# Designing a nanobody against a Paracoccaceae host attachment protein

The target is a host attachment protein from Paracoccaceae, possibly a single domain of it: MVREGMKTRRNMILVAAERDLRLLVADGSDEPIKELRHVRAADLDRAASDGLRLGRFPKLIADFVESEWRKGGYDRLTLVAGAQMLRDMRQELPDRLRDRIAAVLDREMIDRPLRDIAGQLRAVHAI

The starting nanobody, numbered sequentially along the chain: DVQLQASGGGSVQAGGSLRLSCVASQNSISDFILGWYRQVPGSQRERVALILFSRLYYAGSVEGRFTISRDNAKNSIYLQMNNLKPEDSAVYYCRAYYNGAYWGQGTQVTVSS

Predicted complex (target, then binder):
Amino acid sequence: MVREGMKTRRNMILVAAERDLRLLVADGSDEPIKELRHVRAADLDRAASDGLRLGRFPKLIADFVESEWRKGGYDRLTLVAGAQMLRDMRQELPDRLRDRIAAVLDREMIDRPLRDIAGQLRAVHAI
Amino acid sequence: DVQLQASGGGSVQAGGSLRLSCVASQNSISDFILGWYRQVPGSQRERVALILFSRLYYAGSVEGRFTISRDNAKNSIYLQMNNLKPEDSAVYYCRAYYNGAYWGQGTQVTVSS
């Protein structure tokens, strides 16, 4: 919220696979990254099997990112996914969020523990 | 695990209104995929309304009459049901998708003609 008069500097980290998404954050605290949200393929499949048309997963990711970004406190994006998902996400993100991408890690890490993800992100200086 | 508690059911005459509430007992619900479902005995549960991030979805049979909403400060979602009809009588359930899928306890809605 803008009313606090203090900007937070948080890196929004999206780890995606074909049908799963993990939202992580790096904010400079003692923990290198924290997991805020995991949207699982099973949850999307259950919602879809109820007759709901959710659209393509990269589109859902883009909508989710925009919604989370509007909550405030983020100044950059880091994307972690395989090559095809990276291409799809970049195509679906609006220009103003695409311009905030500060790092990209072309790896399938959806099922890795946070320690492993943090290690890879540090190795490429994304955190 | 997320625990969900639905309330606000009751008996009302056709044309009346009710407001259902569902409170989550853990975690902020701001990032949940959230919904209301209903079930008549002997039938499968059917989706009535869903919040997916910033998108709202309604079953055709309730569109224009029901409104789903969320209050993150109270960790709650609501279903405002207007112009109720006897066919809206059912047990209503809230559902959340947050690192898994969770059902709330049901709340009975009965609409008399």
């Amino acid at each position: 919220m803008v009313r606090e008069g203090m900007k937070t500097r948080r890196n929004m980290i999206l780890v995606a696979a074909e049908r799963d998404l993990r939202l992580l954050v790096a904010d400079g605290s003692d923990e290198p990254i924290k997991e805020l949200r995991h949207v699982r393929a099973a949850d999307l499949d259950r919602a879809a099997s109820d007759g709901l048309r959710l659209g393509r997963f990269p589109k859902l990711i883009a909508d989710f990112v925009e919604s989370e970004w509007r909550k405030g406190g983020y100044d950059r994006l880091t994307l972690v996914a395989g090559a095809q998902m990276l291409r799809d996400m970049r195509q679906e993100l609006p220009d103003r969020l695409r311009d905030r991408i500060a790092a990209v890690l072309d790896r399938e890490m959806i099922d890795r523990p946070l320690r492993d993800i943090a290690g890879q992100l540090r190795a490429v200086h994304a955190i | 695990d997320v625990q969900l508690q639905a309330s606000g059911g009751g008996s009302v005459q056709a044309g009346g209104s009710l407001r259902l509430s569902c409170v989550a007992s853990q975690n902020s619900i701001s990032d949940f995929i959230l919904g209301w479902y209903r079930q008549v005995p002997g039938s499968q549960r059917e989706r009535v309304a869903l919040i997916l991030f910033s998108r709202l979805y309604y079953a055709g049979s309730v569109e224009g009459r029901f409104t789903i909403s969320r209050d993150n400060a109270k960790n709650s979602i609501y279903l405002q049901m207007n112009n109720l009809k006897p066919e809206d009588s059912a047990v209503y359930y809230c559902r959340a998708y947050y690192n898994g899928a969770y059902w709330g306890q049901g709340t009975q809605v009965t609409v008399s003609s």

All structures and effects here come from computed models of the interface, not from measurements.

## The CDR2 aromatics

The first trial, F53H in the binder's CDR2, is predicted to be tolerated without benefit, so the parent sequence (the best design so far) stays as it is. Phenylalanine rests against target V39 and F64. In a shifted pose, histidine keeps F64 and trades V39 for a hydrogen bond to target S67, apparently an even exchange.

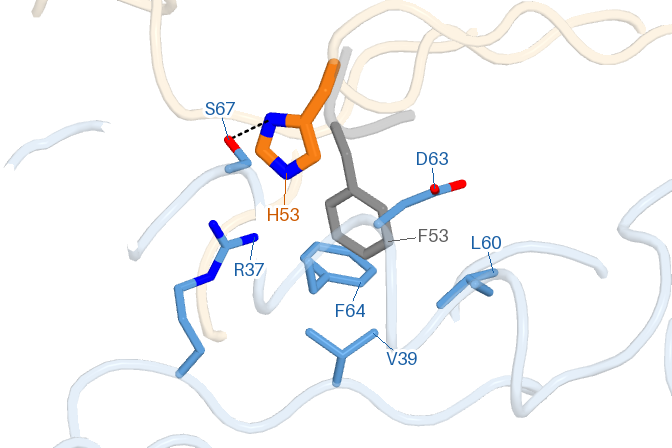
F53H near target V39, F64 and S67, with the old side chain gray, the new one orange and target residues blue. Each close-up shows one of several predicted models, with close polar atoms joined by dashes; the discussion ignores those that don't recur across predictions.

Y57L, also in CDR2, scores level with the parent sequence and is not kept. Tyrosine lies against target L52, whereas leucine finds no lasting partner, which suggests that the ring's packing contributes little.

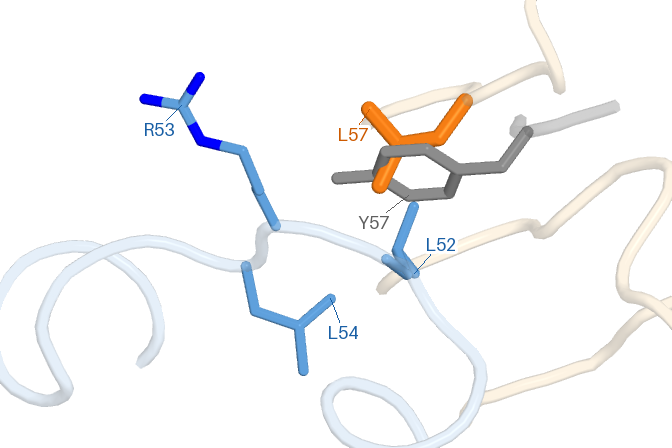
Y57L beside target L52, R53 and L54.

Y57N is predicted to stabilize the complex and enters the parent sequence. Asparagine still touches target L52 and adds a hydrogen bond to the backbone of target G51. Binder R47 loses its own bond to G51 with either leucine or asparagine here, but only the amide can supply a replacement, which may explain the difference.

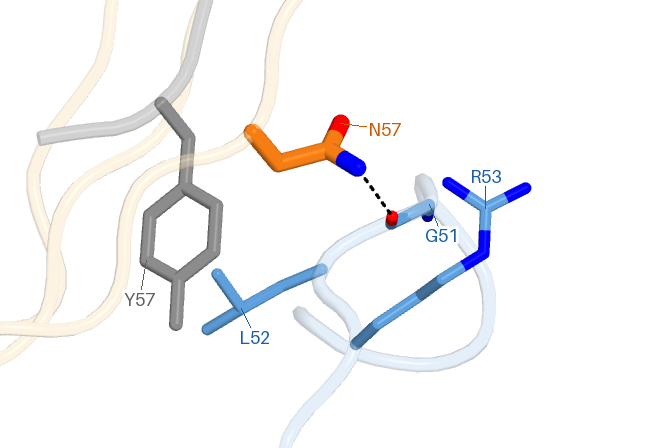
Y57N beside target G51, L52 and R53.

## The CDR3 and CDR1 edges

In CDR3, Y98F is predicted to be neutral and is set aside. Tyrosine only grazes target D43, and phenylalanine only grazes target R40 and D43, so the hydroxyl seems to have little to do.

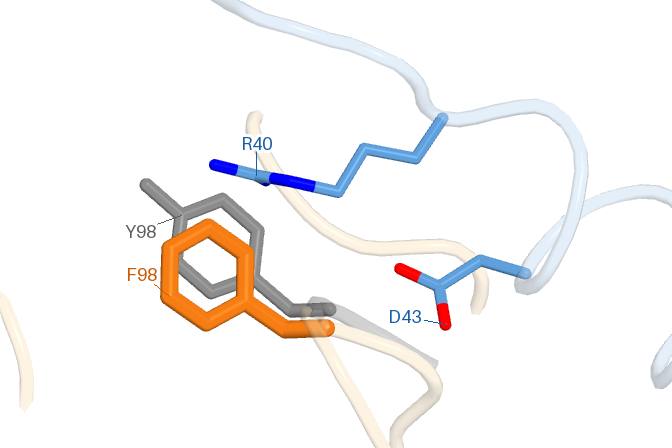
Y98F near target R40 and D43.

S28D, in CDR1, scores far above the parent sequence and is carried forward. Serine has no consistent contact, while aspartate sits against target K71 and forms a salt bridge with it. Nearby, binder S30 gains a hydrogen bond to target S67, and binder D31 gains a backbone hydrogen bond to target R37 and packing against F64. The benefit probably involves this whole stretch of loop as well as the charge pair.

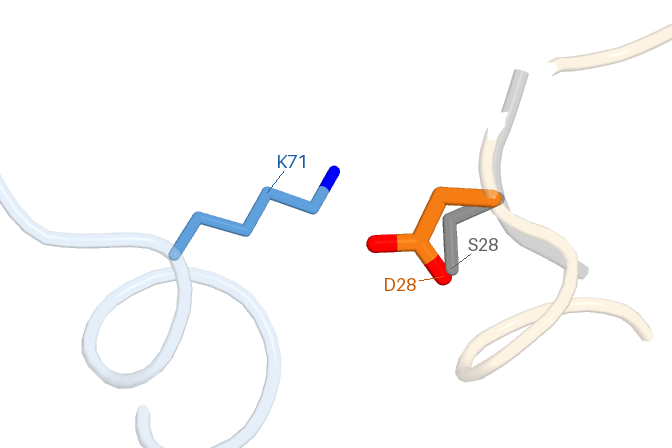
S28D and target K71, with the old binder laid onto the new pose.

## CDR2 at the target helix

F53S is expected to hurt badly, so phenylalanine stays. In the current parent sequence, the ring lies across target L60, D63, F64 and S67, along one face of a helix. Serine merely brushes D63 and F64, and is probably too small and polar to cover that surface.

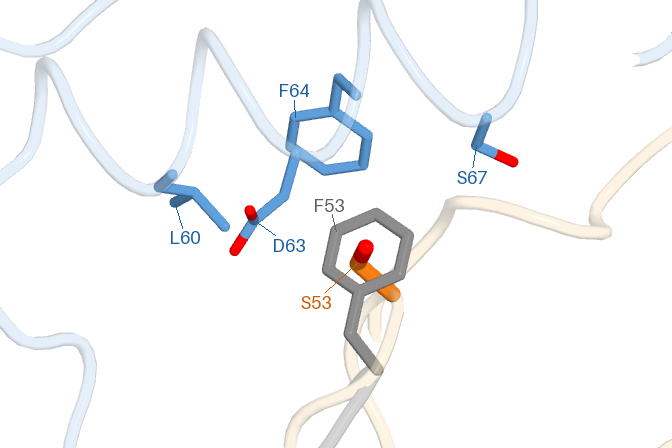
F53S facing target L60, D63, F64 and S67.

Next door on the binder, L52M is predicted to be severely damaging and is dropped. Leucine contacts target F64, and methionine keeps that contact while also reaching target L52 and L60. The contacts do not explain the loss, and they show that touching more residues need not improve a design.

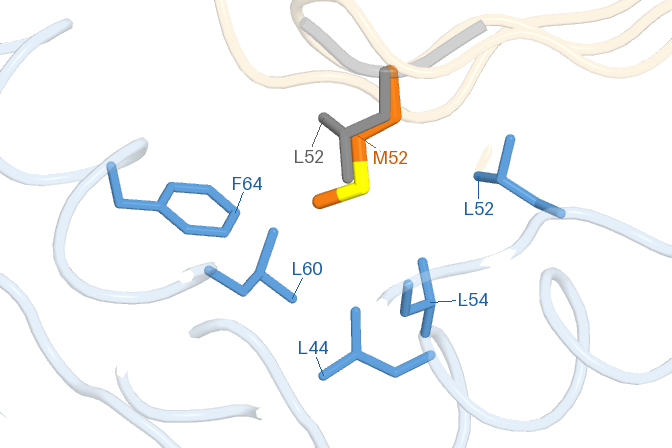
Binder L52M among target L44, L52, L54, L60 and F64.

## The two ends of CDR3

G100S scores below the parent sequence and is rejected. The glycine backbone hydrogen-bonds to target D43, but serine holds no steady contact. The pose shifts, and the salt bridges from binder D28 to target K71 and binder D31 to target R37 give way to one between D31 and K71. Glycine may permit a backbone shape or close approach that a side chain hinders.

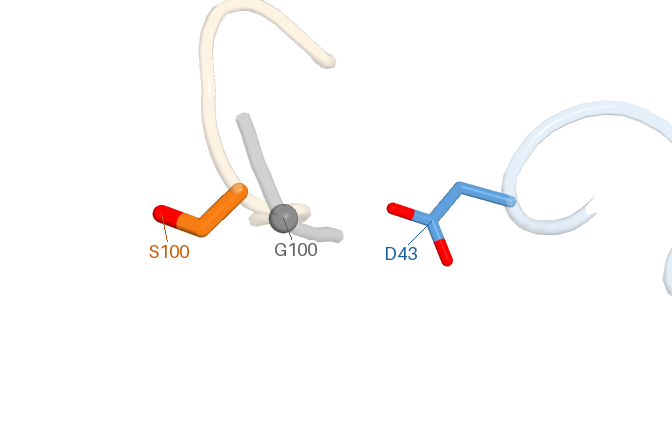
G100S near target D43.

R95S is predicted to be tolerated, with no gain, and is not adopted. Arginine sits close to the like-charged target R46, and serine removes that proximity without making a contact of its own. The pose shifts and the CDR1 salt bridges rearrange as in the previous trial, perhaps offsetting any relief from repulsion.

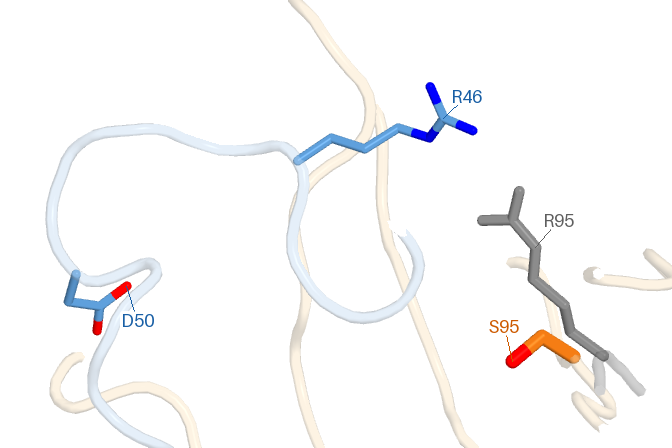
R95S near target R46 and D50.

## Side chains along CDR1 and CDR2

The CDR1 substitution D31E is predicted to destabilize the complex, so aspartate remains. Both residues pack against target F64 and make a backbone hydrogen bond to target R37. Glutamate, however, swaps the salt bridge with R37 for one with target K71 and comes close to the negative target E68. The extra methylene seems to place the charge less favorably.

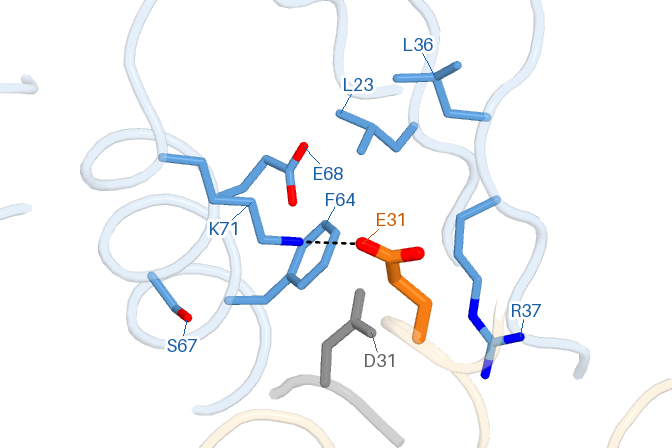
D31E among target R37, F64, E68 and K71.

In CDR2, R55Q is expected to hurt and is discarded. Arginine lies along target L54 and L60, hydrogen-bonds to the L54 backbone and forms a salt bridge with target D63. Glutamine retains only the packing, and the pose moves, suggesting that arginine's polar contacts help hold the loop in place.

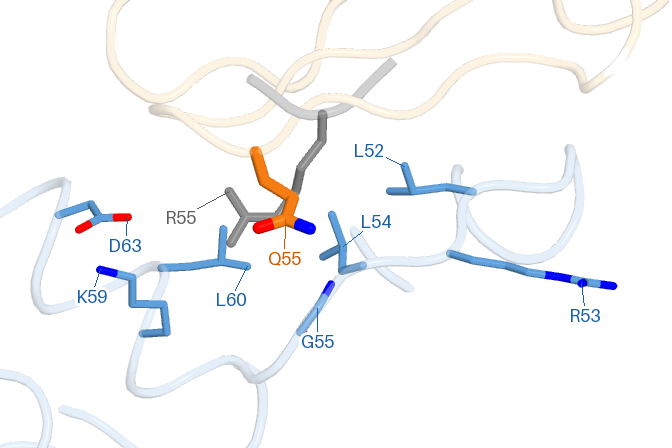
R55Q near target L54, L60 and D63.

L56M scores about the same as the parent sequence, which keeps its leucine. This CDR2 residue hardly reaches target L52, and methionine has no regular partner. Binder D28 loses its salt bridge to target K71 as CDR1 finds new contacts with target R37 and H38, so that bridge appears replaceable.

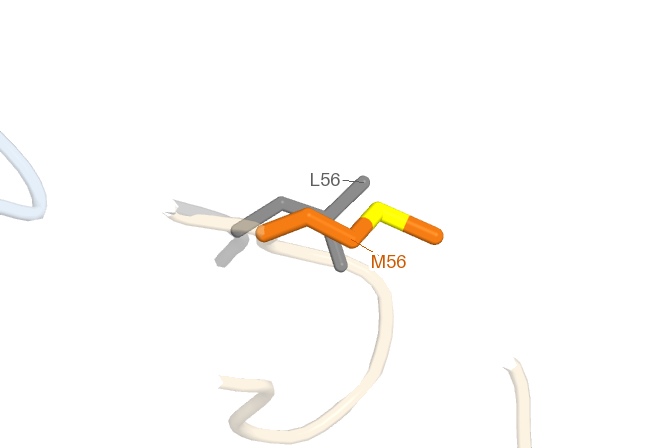
L56M, with the old binder laid onto the new pose and no target residue close enough to draw.

F53R is predicted to destabilize the complex greatly and is not retained. Arginine touches target F64 and hydrogen-bonds to S67, but gives up the ring's packing against target L60 and D63. Since histidine is tolerated in an earlier parent sequence, while serine and arginine are costly in this one, a flat ring may be what the site favors.

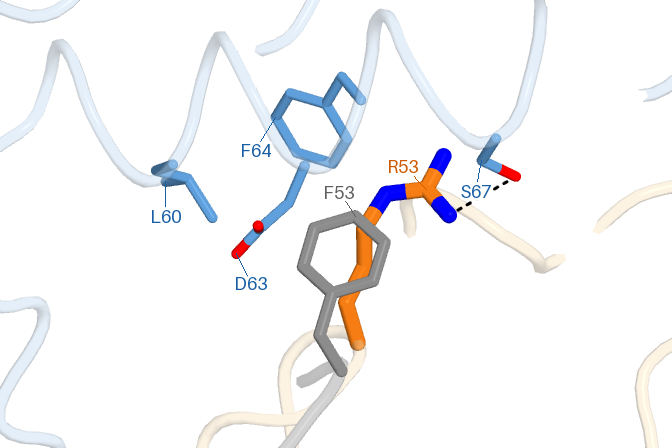
F53R facing target L60, D63, F64 and S67.

## CDR3 beside the target strand

Y98L is predicted to be advantageous and joins the parent sequence. Tyrosine at this point leans on target R37, whereas leucine settles against target V39, D43 and F64. Elsewhere, binder I33 gains contact with target L52, and binder Y37 loses its hydrogen bond to target D50. Given the earlier neutral result for phenylalanine, leucine's compact, branched shape probably matters more than removal of the hydroxyl.

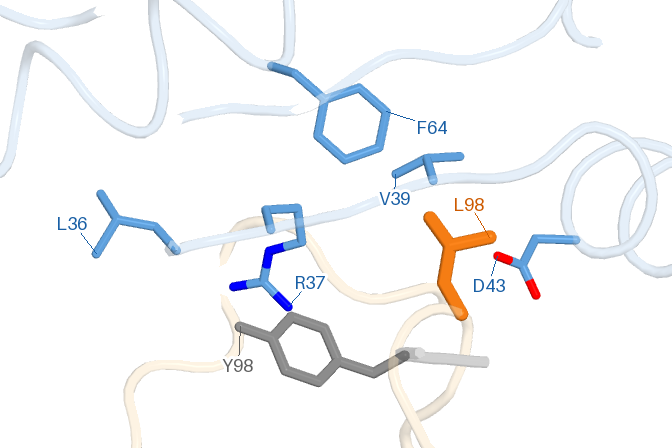
Y98L among target R37, V39, D43 and F64.

## The charged positions in CDR1 and CDR2

D28R scores far below the parent sequence and is rejected. Aspartate now rests against target K71, though without the earlier salt bridge. In a shifted pose, arginine makes a backbone hydrogen bond to target R37 but also brings two positive charges together. A basic residue seems ill suited to this basic patch.

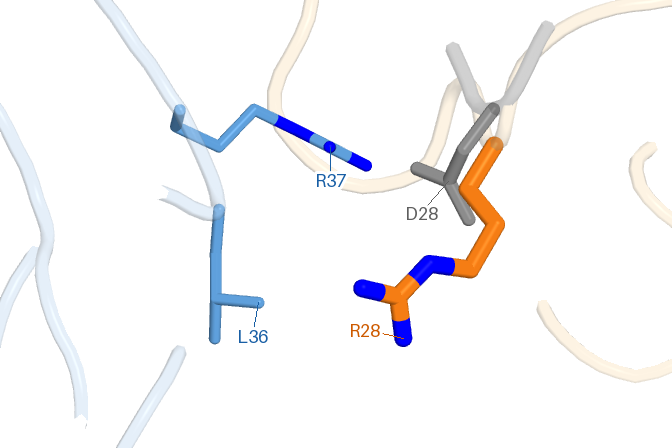
D28R near target L36 and R37, with the old binder laid onto the new pose.

R55Y is predicted to be highly damaging, so arginine stays. Tyrosine covers target L52, L54 and L60 and hydrogen-bonds to D63. Like glutamine, it lacks both the salt bridge and the bond to the target L54 backbone, and added packing apparently cannot compensate. Binder D28 and S30 also lose their contacts with target K71 and S67.

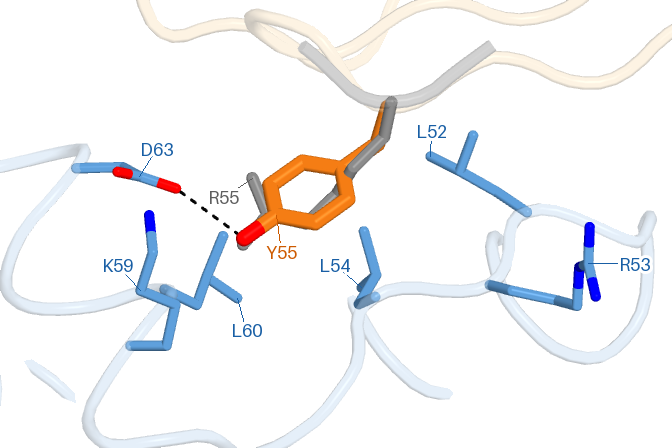
R55Y near target L52, L54, L60 and D63.

D31P is expected to hurt and is not kept. Proline preserves the packing against target R37 and F64 and removes a negative charge that now lies near target E68. It cannot form aspartate's salt bridge with R37, however. Glutamate loses the same bridge, making that a plausible cause in both cases.

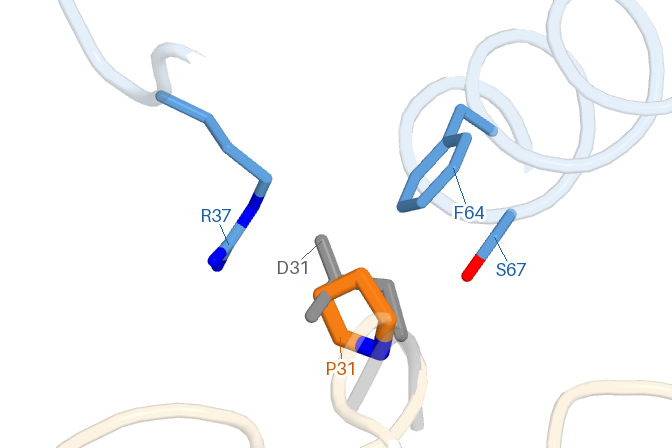
D31P near target R37, F64 and S67.

## The interface as a whole

The best design combines S28D, Y57N and Y98L. It scores far above the starting nanobody, and its interface is predicted with confidence.

Its sequence is: DVQLQASGGGSVQAGGSLRLSCVASQNDISDFILGWYRQVPGSQRERVALILFSRLNYAGSVEGRFTISRDNAKNSIYLQMNNLKPEDSAVYYCRAYLNGAYWGQGTQVTVSS

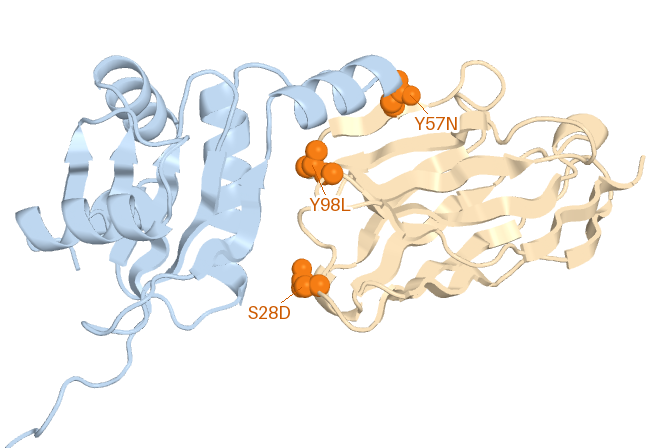
The final complex, with the target pale blue, the binder pale orange and the side chains that differ from the start as orange spheres.

In CDR2, the predictions favor a ring at binder position 53, covering the target helix around F64, and leucine over methionine at 52. They favor arginine at 55, which links target D63 and the L54 backbone, and a small amide at 57 to bond with the backbone of target G51.

In CDR1, they favor aspartates at 28 and 31, facing target K71 and R37. In CDR3, they favor a branched hydrophobic residue at 98, against target V39 and F64, and glycine at 100. The substitutions tried at binder positions 56 and 95 make little difference.

The changes to avoid in the binder, by these predictions, are a positive charge at 28, a tiny or flexible charged side chain at 53, and replacements at 31 or 55 that keep the packing but give up the salt bridge to target R37 or D63.